The target is large ribosomal subunit protein uL14, from Opisthokonta.

Target sequence: MSKRGRGGSAGGKFRISLGLPVGAVINCADNTGAKNLYVIAVHGIKGRLNRLPAAGVGDMFVATVKKGKPELRKKVMPAVVIRQRKPFRRKDGVFIYFEDNAGVIVNNKGEMKGSAITGPVAKECADLWPRIASNASSVA

Starting nanobody sequence: QVQLVESGGGLVQAGGSLRLSCAASGFTDNGYDTAWYRQAPGKEREWVAAIFYRMRVIKYADSVKGRFTISRDNAKNTVYLQMNSLKPEDTAVYYCYVNDVRDYWGQGTQVTVSA

Predicted structure:
């Protein structure tokens, strides 16, 4: 086949089960001073009927901070999911889950606001986000 | 050098309208997020409306939904806030905000809504 097929994987992320609906509160794993992240919006819910907006590992979402430094509360900012509790299947067929739900604050180019990450970063996230991967202490 | 210059503030009667502008310069591309924040005397600065460029998301604070509209003219690098049905509680200094690599803030423009 000399050309891209219709509905192929060009520019796409491997599809996984999404564990974090709008309204979820997750840990903030960076060192910005935010303790948690509240999911207020998720980009790119493709034309699926009766699906609630949700995020999974490696997805960018719009967040607010409910606990943490005062200057971080009352702000809206992008963040990326680095861990999720909901099990998901990897390309090799193995199912994996993490002990918590966690994210990190980023700018719109995917560069972290913080400089360090507590705990592991899912490989799906690290593969999509080089700046997050570079700050990860471990990738699982 | 990044600069943000707000304009369009002023005094308006309740129920009136104003359009705020924020001219943004010094950015290398159009790929920045933008927002309007406001701060009333004696209160903390709060977000009002935001455009998340990469995610293609526009969000409003509950207090302004249906009354305010944020928009952006990429050719002019200008962000707008159309404020309709203004209330006295909308009185504040309004700040343009841009997030790119760093956070950038304008100097603010005063909006006063009289009863």
């Amino acid at each position: 086949m000399s050309k891209r097929g219709r509905g192929g994987s060009a520019g796409g992320k491997f599809r996984i089960s999404l564990g974090l609906p709008v309204g979820a509160v997750i840990n903030c794993a960076d060192n910005t001073g935010a303790k948690n992240l509240y999911v207020i919006a998720v980009h790119g819910i493709k034309g699926r009927l009766n699906r609630l907006p949700a995020a999974g590992v490696g997805d960018m979402f719009v967040a607010t901070v409910k606990k943490g430094k005062p200057e971080l509360r009352k702000k809206v900012m992008p963040a990326v999911v680095i861990r999720q509790r909901k099990p998901f299947r990897r390309k090799d067929g193995v199912f994996i889950y993490f002990e918590d739900n966690a994210g990190v604050i980023v700018n719109n180019k995917g560069e972290m606001k913080g400089s360090a990450i507590t705990g592991p970063v899912a490989k799906e996230c690290a593969d999509l986000w080089p700046r997050i991967a570079s700050n990860a202490s471990s990738v699982a | 050098q990044v600069q943000l210059v707000e304009s369009g503030g002023g005094l308006v009667q309740a129920g009136g309208s104003l359009r705020l502008s924020c001219a943004a310069s010094g950015f290398t591309d159009n790929g920045y997020d933008t927002a309007w924040y406001r701060q009333a005397p004696g209160k903390e600065r709060e977000w009002v409306a935001a455009i998340f460029y990469r995610m293609r998301v526009i969000k409003y604070a509950d207090s302004v939904k249906g009354r305010f509209t944020i928009s952006r003219d990429n050719a002019k690098n200008t962000v707008y806030l159309q404020m309709n049905s203004l209330k006295p509680e909308d009185t504040a200094v309004y700040y343009c905000y841009v997030n790119d690599v760093r956070d950038y803030w304008g100097q603010g423009t005063q909006v006063t809504v009289s009863a």

All structures, and all verdicts on whether a mutation strengthens, weakens or preserves binding, are computed rather than measured.

## Step 1: Positions 31 and 99

The binder mutations Gly31Asp/Asn99Asp bring a predicted gain. In CDR1, Asp31 keeps a backbone hydrogen bond to target Asn108 and adds a salt bridge to target Lys109. In CDR3, Asn99 only grazes target Asn107 and Asn108, whereas Asp99 rests against both and hydrogen-bonds to Asn108. Binder Glu46 and Trp47 also engage target Lys74. Either aspartate could suit this polar, positively charged loop, and both enter the working design.

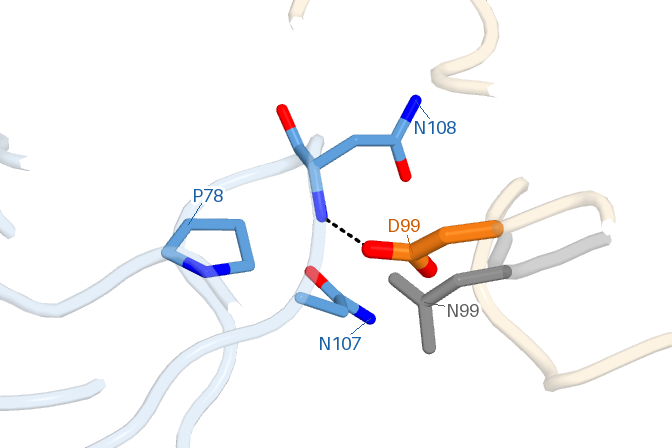
Asn99Asp, with the old side chain gray, the new one orange, and target Pro78, Asn107 and Asn108 blue. Each close-up shows one of several predicted models, with close polar atoms joined by dashes; a bond that most other predictions lack is treated as absent in the text.

## Step 2: Position 57

Val57Asp is expected to be a much weaker binder. The CDR2 valine lies against target Ala41 and Val62, while the mutant has no reliable placement. Burying a carboxylate against these nonpolar residues is probably costly, and valine stays.

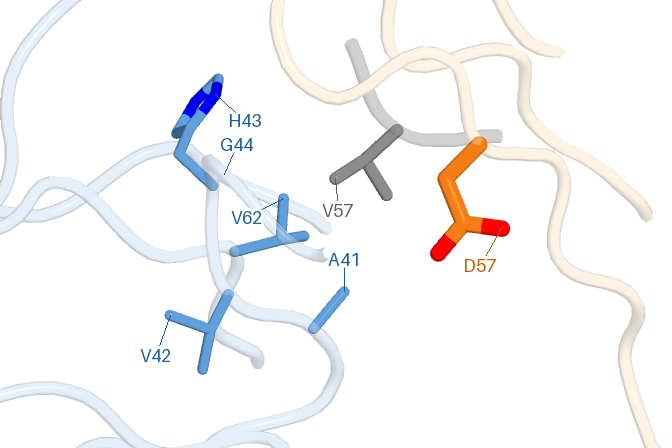
Val57Asp beside target Ala41, His43 and Val62.

## Step 3: Positions 54 and 99

Arg54Met/Asp99Gln comes out about level in the prediction and is not adopted. In CDR2, Met54 gives up arginine's contacts with target Met60 and Trp129. Gln99 still meets target Asn107 and hydrogen-bonds to the Asn108 backbone. The arginine contacts may be dispensable, unless the two mutations offset each other.

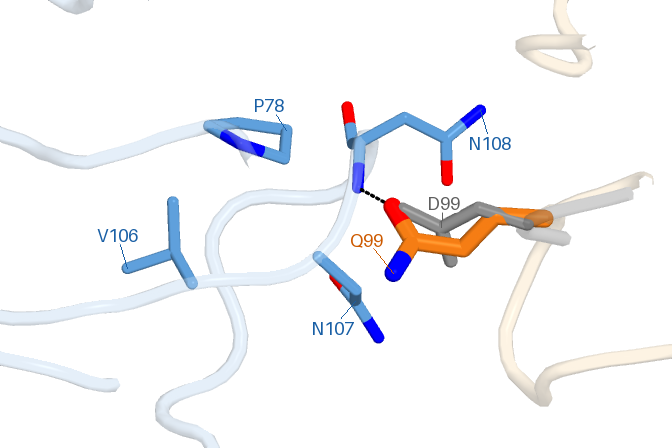
Asp99Gln near target Pro78, Asn107 and Asn108.

## Step 4: Positions 32 and 99

Tyr32Ile/Asp99Pro leaves predicted binding about the same, and the working design stands. Either residue at CDR1 position 32 only brushes target Asn108. Proline trades the hydrogen bonds to target Asn108 for packing against target Met77 and Pro78. Binder Asp31 loses its salt bridge, but binder Tyr37 and Asp100 gain hydrogen bonds, which may compensate.

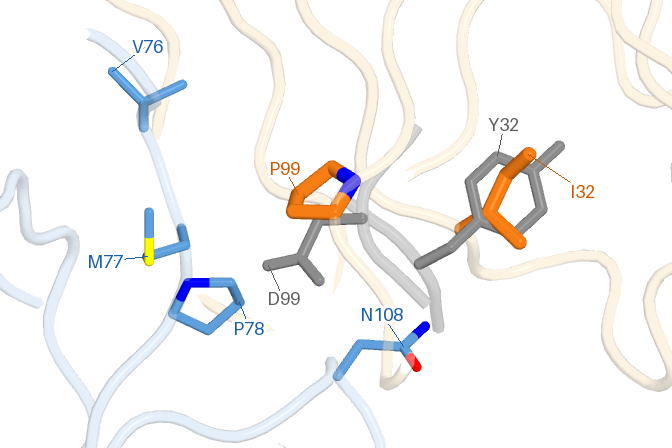
Tyr32Ile/Asp99Pro near target Met77, Pro78 and Asn108, with the old binder superimposed on the new pose.

## Step 5: Position 57

Val57Thr gives a predicted loss and is set aside. The binder shifts, taking residue 57 from target Ala41 and Val62 to target Pro21, and binder Glu46 and Trp47 lose their hold on target Lys74. Threonine resembles valine in shape but carries a hydroxyl, so polarity again seems unwelcome.

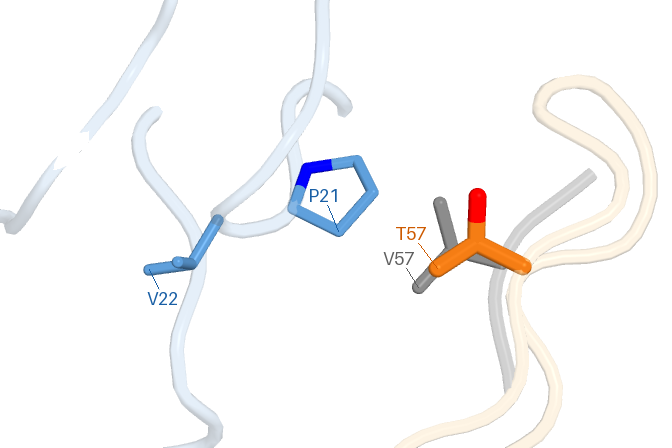
Val57Thr near target Pro21 and Val22, with the old binder superimposed on the new pose.

## Step 6: Positions 29 and 52

Asp29Leu/Phe52Pro comes out far behind in the prediction. In the working design, CDR1 Asp29 lightly touches target Lys109, while CDR2 Phe52 sits against target Val62, Val76, Met77 and Pro78. The mutant cannot be placed with confidence. Losing the aromatic ring is the likelier cause, though this pair cannot establish that.

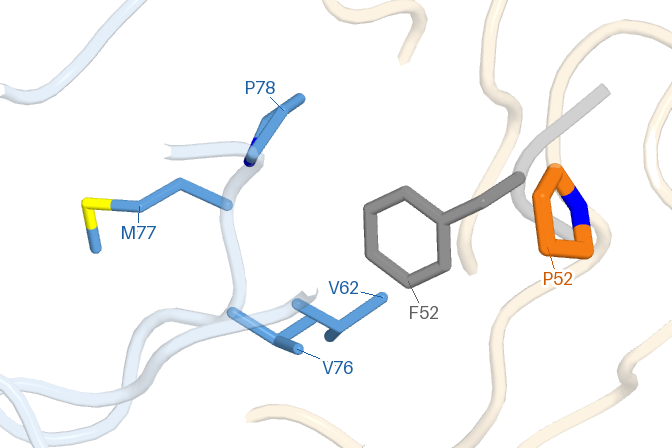
Phe52Pro overlaid on the earlier pose, among target Val62, Val76, Met77 and Pro78.

## Step 7: Positions 54 and 99

Arg54Phe/Asp99Pro is expected to be a weaker binder. Phe54 keeps contact with target Met60 but exchanges Trp129 for Asn108. Pro99 again replaces hydrogen bonds with nonpolar packing, and binder Asp31 again loses its salt bridge. Since proline is tolerated alongside Ile32, its partner mutation appears to matter.

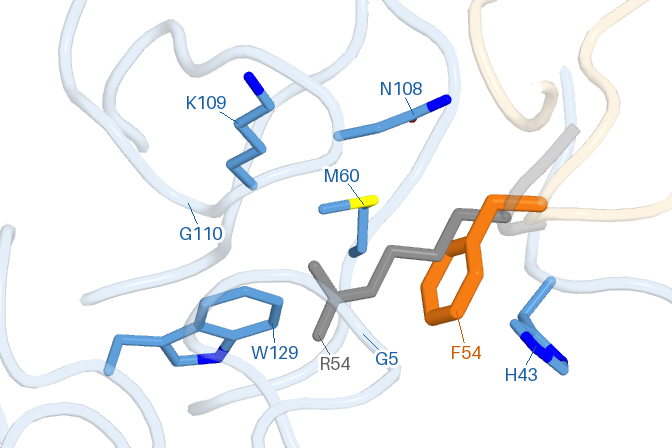
Arg54Phe near target Met60, Asn108 and Trp129.

## Step 8: Positions 29 and 56

Asp29Leu/Arg56Tyr produces a large predicted loss. No dependable pose emerges, although binder Asp29 only skims target Lys109 and CDR2 Arg56 has no persistent partner. The contacts do not explain the result.

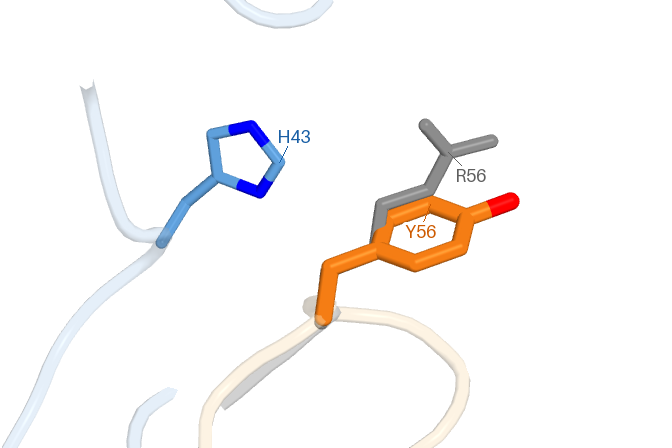
Arg56Tyr overlaid on the earlier pose, near target His43.

## Step 9: Position 52

Phe52Pro alone falls far behind in the prediction. The ring's packing against target Val62, Val76, Met77 and Pro78 gives way to an uncertain pose, so this mutation could by itself account for step 6. Proline probably covers too little of the hydrophobic patch and may also distort CDR2.

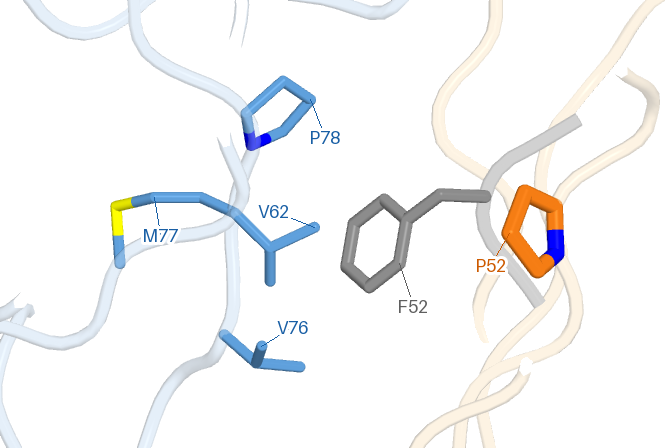
The single mutation Phe52Pro on the earlier pose, with target Val62, Val76, Met77 and Pro78.

## Step 10: Positions 54 and 56

With Arg54Glu/Arg56Ser, the design is expected to be a much weaker binder. Arg54 lies against target Met60 and Trp129, Arg56 has no stable contact, and the mutant finds no convincing placement. Glutamate may suit that nonpolar surface poorly, or the combined change in CDR2 charge may be too great.

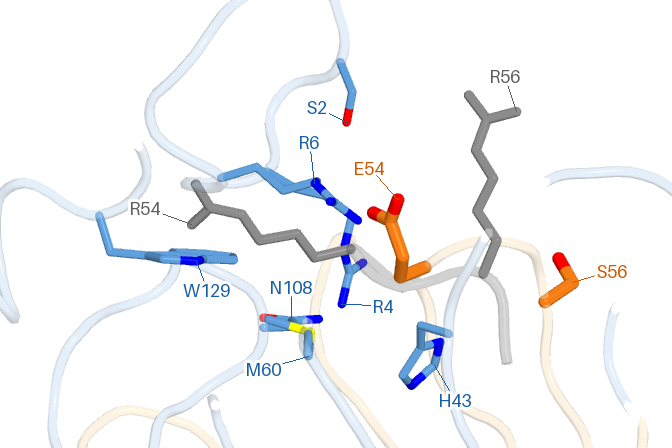
Arg54Glu/Arg56Ser near target Arg4, Arg6, His43, Met60 and Trp129.

## Step 11: Position 99

Asp99Trp comes out behind in the prediction. The indole reaches target Met77, Pro78, Ile105, Val106, Asn107 and Lys113. However, aspartate's hydrogen bonds to target Asn108 disappear, as does the one from binder Val101 to target Asn107. Broader packing apparently fails to repay these losses, and Asp99 stays.

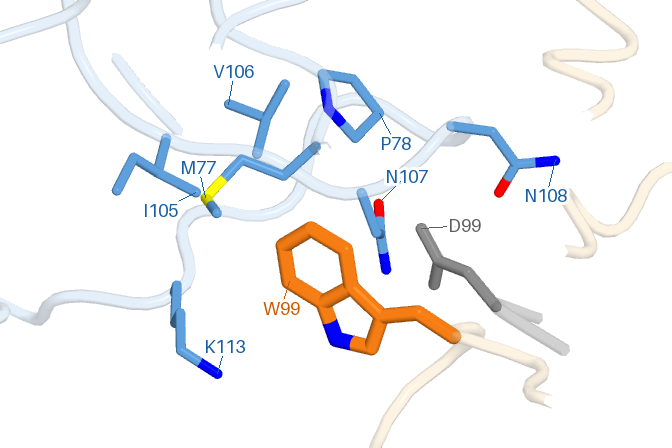
Asp99Trp among target Met77, Pro78, Ile105, Asn107 and Lys113.

## Step 12: Position 101

Val101Ser yields a predicted gain and joins the working design. This CDR3 residue keeps its backbone hydrogen bonds to target Asn107 and Asn108 but no longer leans on target Lys109. No new contact explains the gain, though a small polar side chain may sit more comfortably beside this loop.

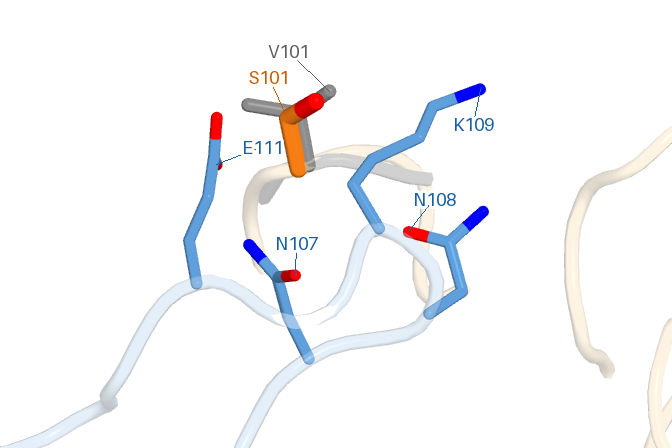
Val101Ser beside target Asn107, Asn108, Lys109 and Glu111.

## Step 13: Positions 99 and 101

Asp99Leu/Ser101Asn brings a large predicted loss against the updated working design. Leu99 touches target Pro78 and Asn107, and Asn101 hydrogen-bonds to Asn107, but neither retains a bond to target Asn108. Binder Trp47 also loses its backbone pairing with target Lys74. The missing hydrogen bonds are a plausible cause, with neither mutation singled out.

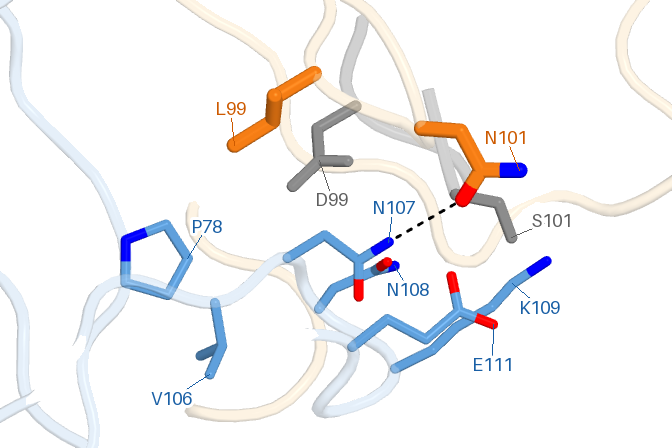
Asp99Leu/Ser101Asn near target Pro78, Asn107 and Asn108.

## Step 14: Position 32

Tyr32Ile alone is expected to be a much weaker binder. Both side chains merely graze target Asn108, so contacts offer no explanation. Tyrosine may support the shape of the binder's loops. The contrast with step 4, where Pro99 and Val101 are present, suggests that the effect depends on context.

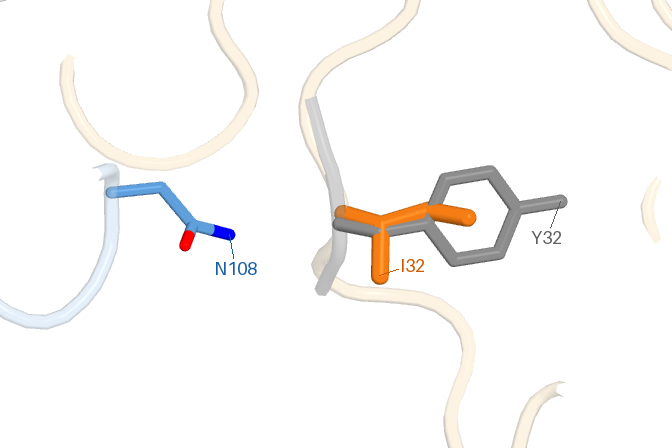
Tyr32Ile beside target Asn108.

## Step 15: Positions 55 and 99

Met55Asp/Asp99Phe comes out far behind in the prediction. CDR2 Met55 nestles against target Met60, Phe61, Val62 and Pro78 and pairs its backbone with target Gly44, whereas the mutant's pose is unresolved. A charge in that hydrophobic patch, the removal of Asp99's bonds to target Asn108, or both could be responsible.

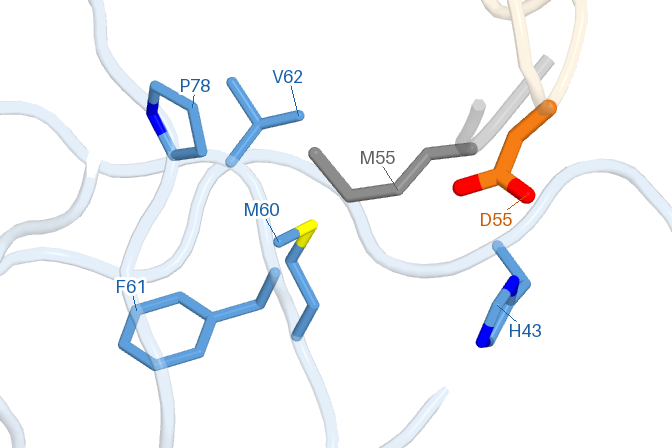
Met55Asp overlaid on the earlier pose, among target Met60, Phe61, Val62 and Pro78.

## Step 16: Position 56

Arg56Asp makes little predicted difference and is not kept. Either residue makes only glancing contact with target Gly44, which probably explains why charge reversal is tolerated. This hints that the losses in steps 8 and 10 owe more to the partner mutations, although the replacements at position 56 differ.

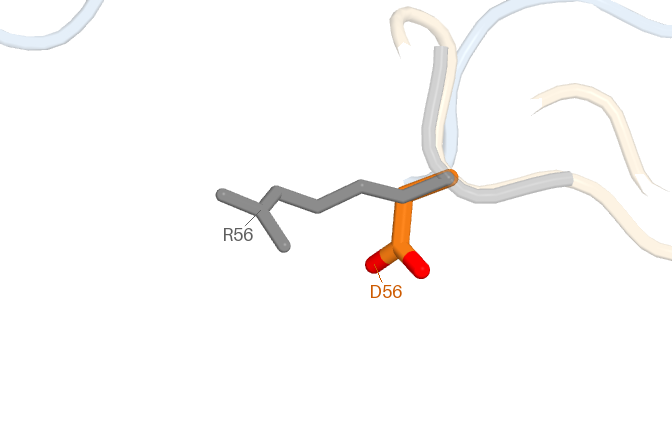
Arg56Asp, with no target residue close enough to be drawn.

## The final design and the target's preferences

The best design carries Gly31Asp/Asn99Asp/Val101Ser and is expected to be a much stronger binder than the starting nanobody.

Final sequence: QVQLVESGGGLVQAGGSLRLSCAASGFTDNDYDTAWYRQAPGKEREWVAAIFYRMRVIKYADSVKGRFTISRDNAKNTVYLQMNSLKPEDTAVYYCYVDDSRDYWGQGTQVTVSA

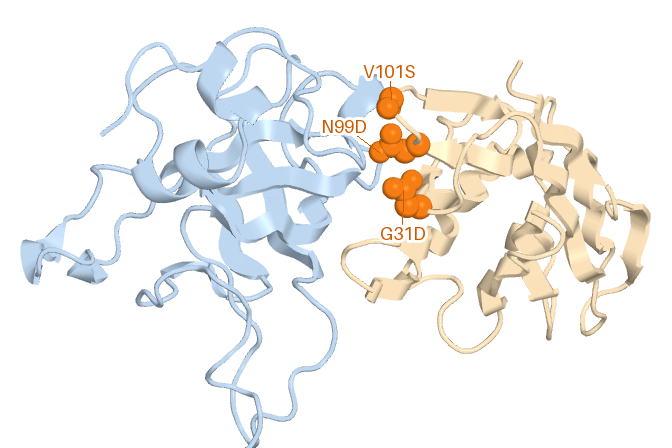
The final complex, with the target pale blue, the binder pale orange and the Gly31Asp/Asn99Asp/Val101Ser side chains as orange spheres.

The predictions favor a nonpolar CDR2 face over the patch around target Val62 and Pro78: aromatic Phe52, flexible Met55 and aliphatic Val57. Framework Tyr37, Glu46 and Trp47 extend the interface along target Lys74 to Val76.

Against target Asn107, Asn108 and Lys109, they favor compact polar or acidic residues. Binder Asp31, Asp99 and Ser101 supply hydrogen bonds, largely involving backbone atoms. Binder Asp29, Asp31 and Asp100 pair with target Lys109, and binder Asp103 with target Lys113.

They disfavor proline at binder position 52, polar residues at 57, tryptophan at 99 and Tyr32Ile on its own. Charge at 55, glutamate at 54 and leucine at 29 are suspect, but appear only in paired mutations. Overall, the predictions reward matching the chemistry of each patch more than enlarging the contact surface.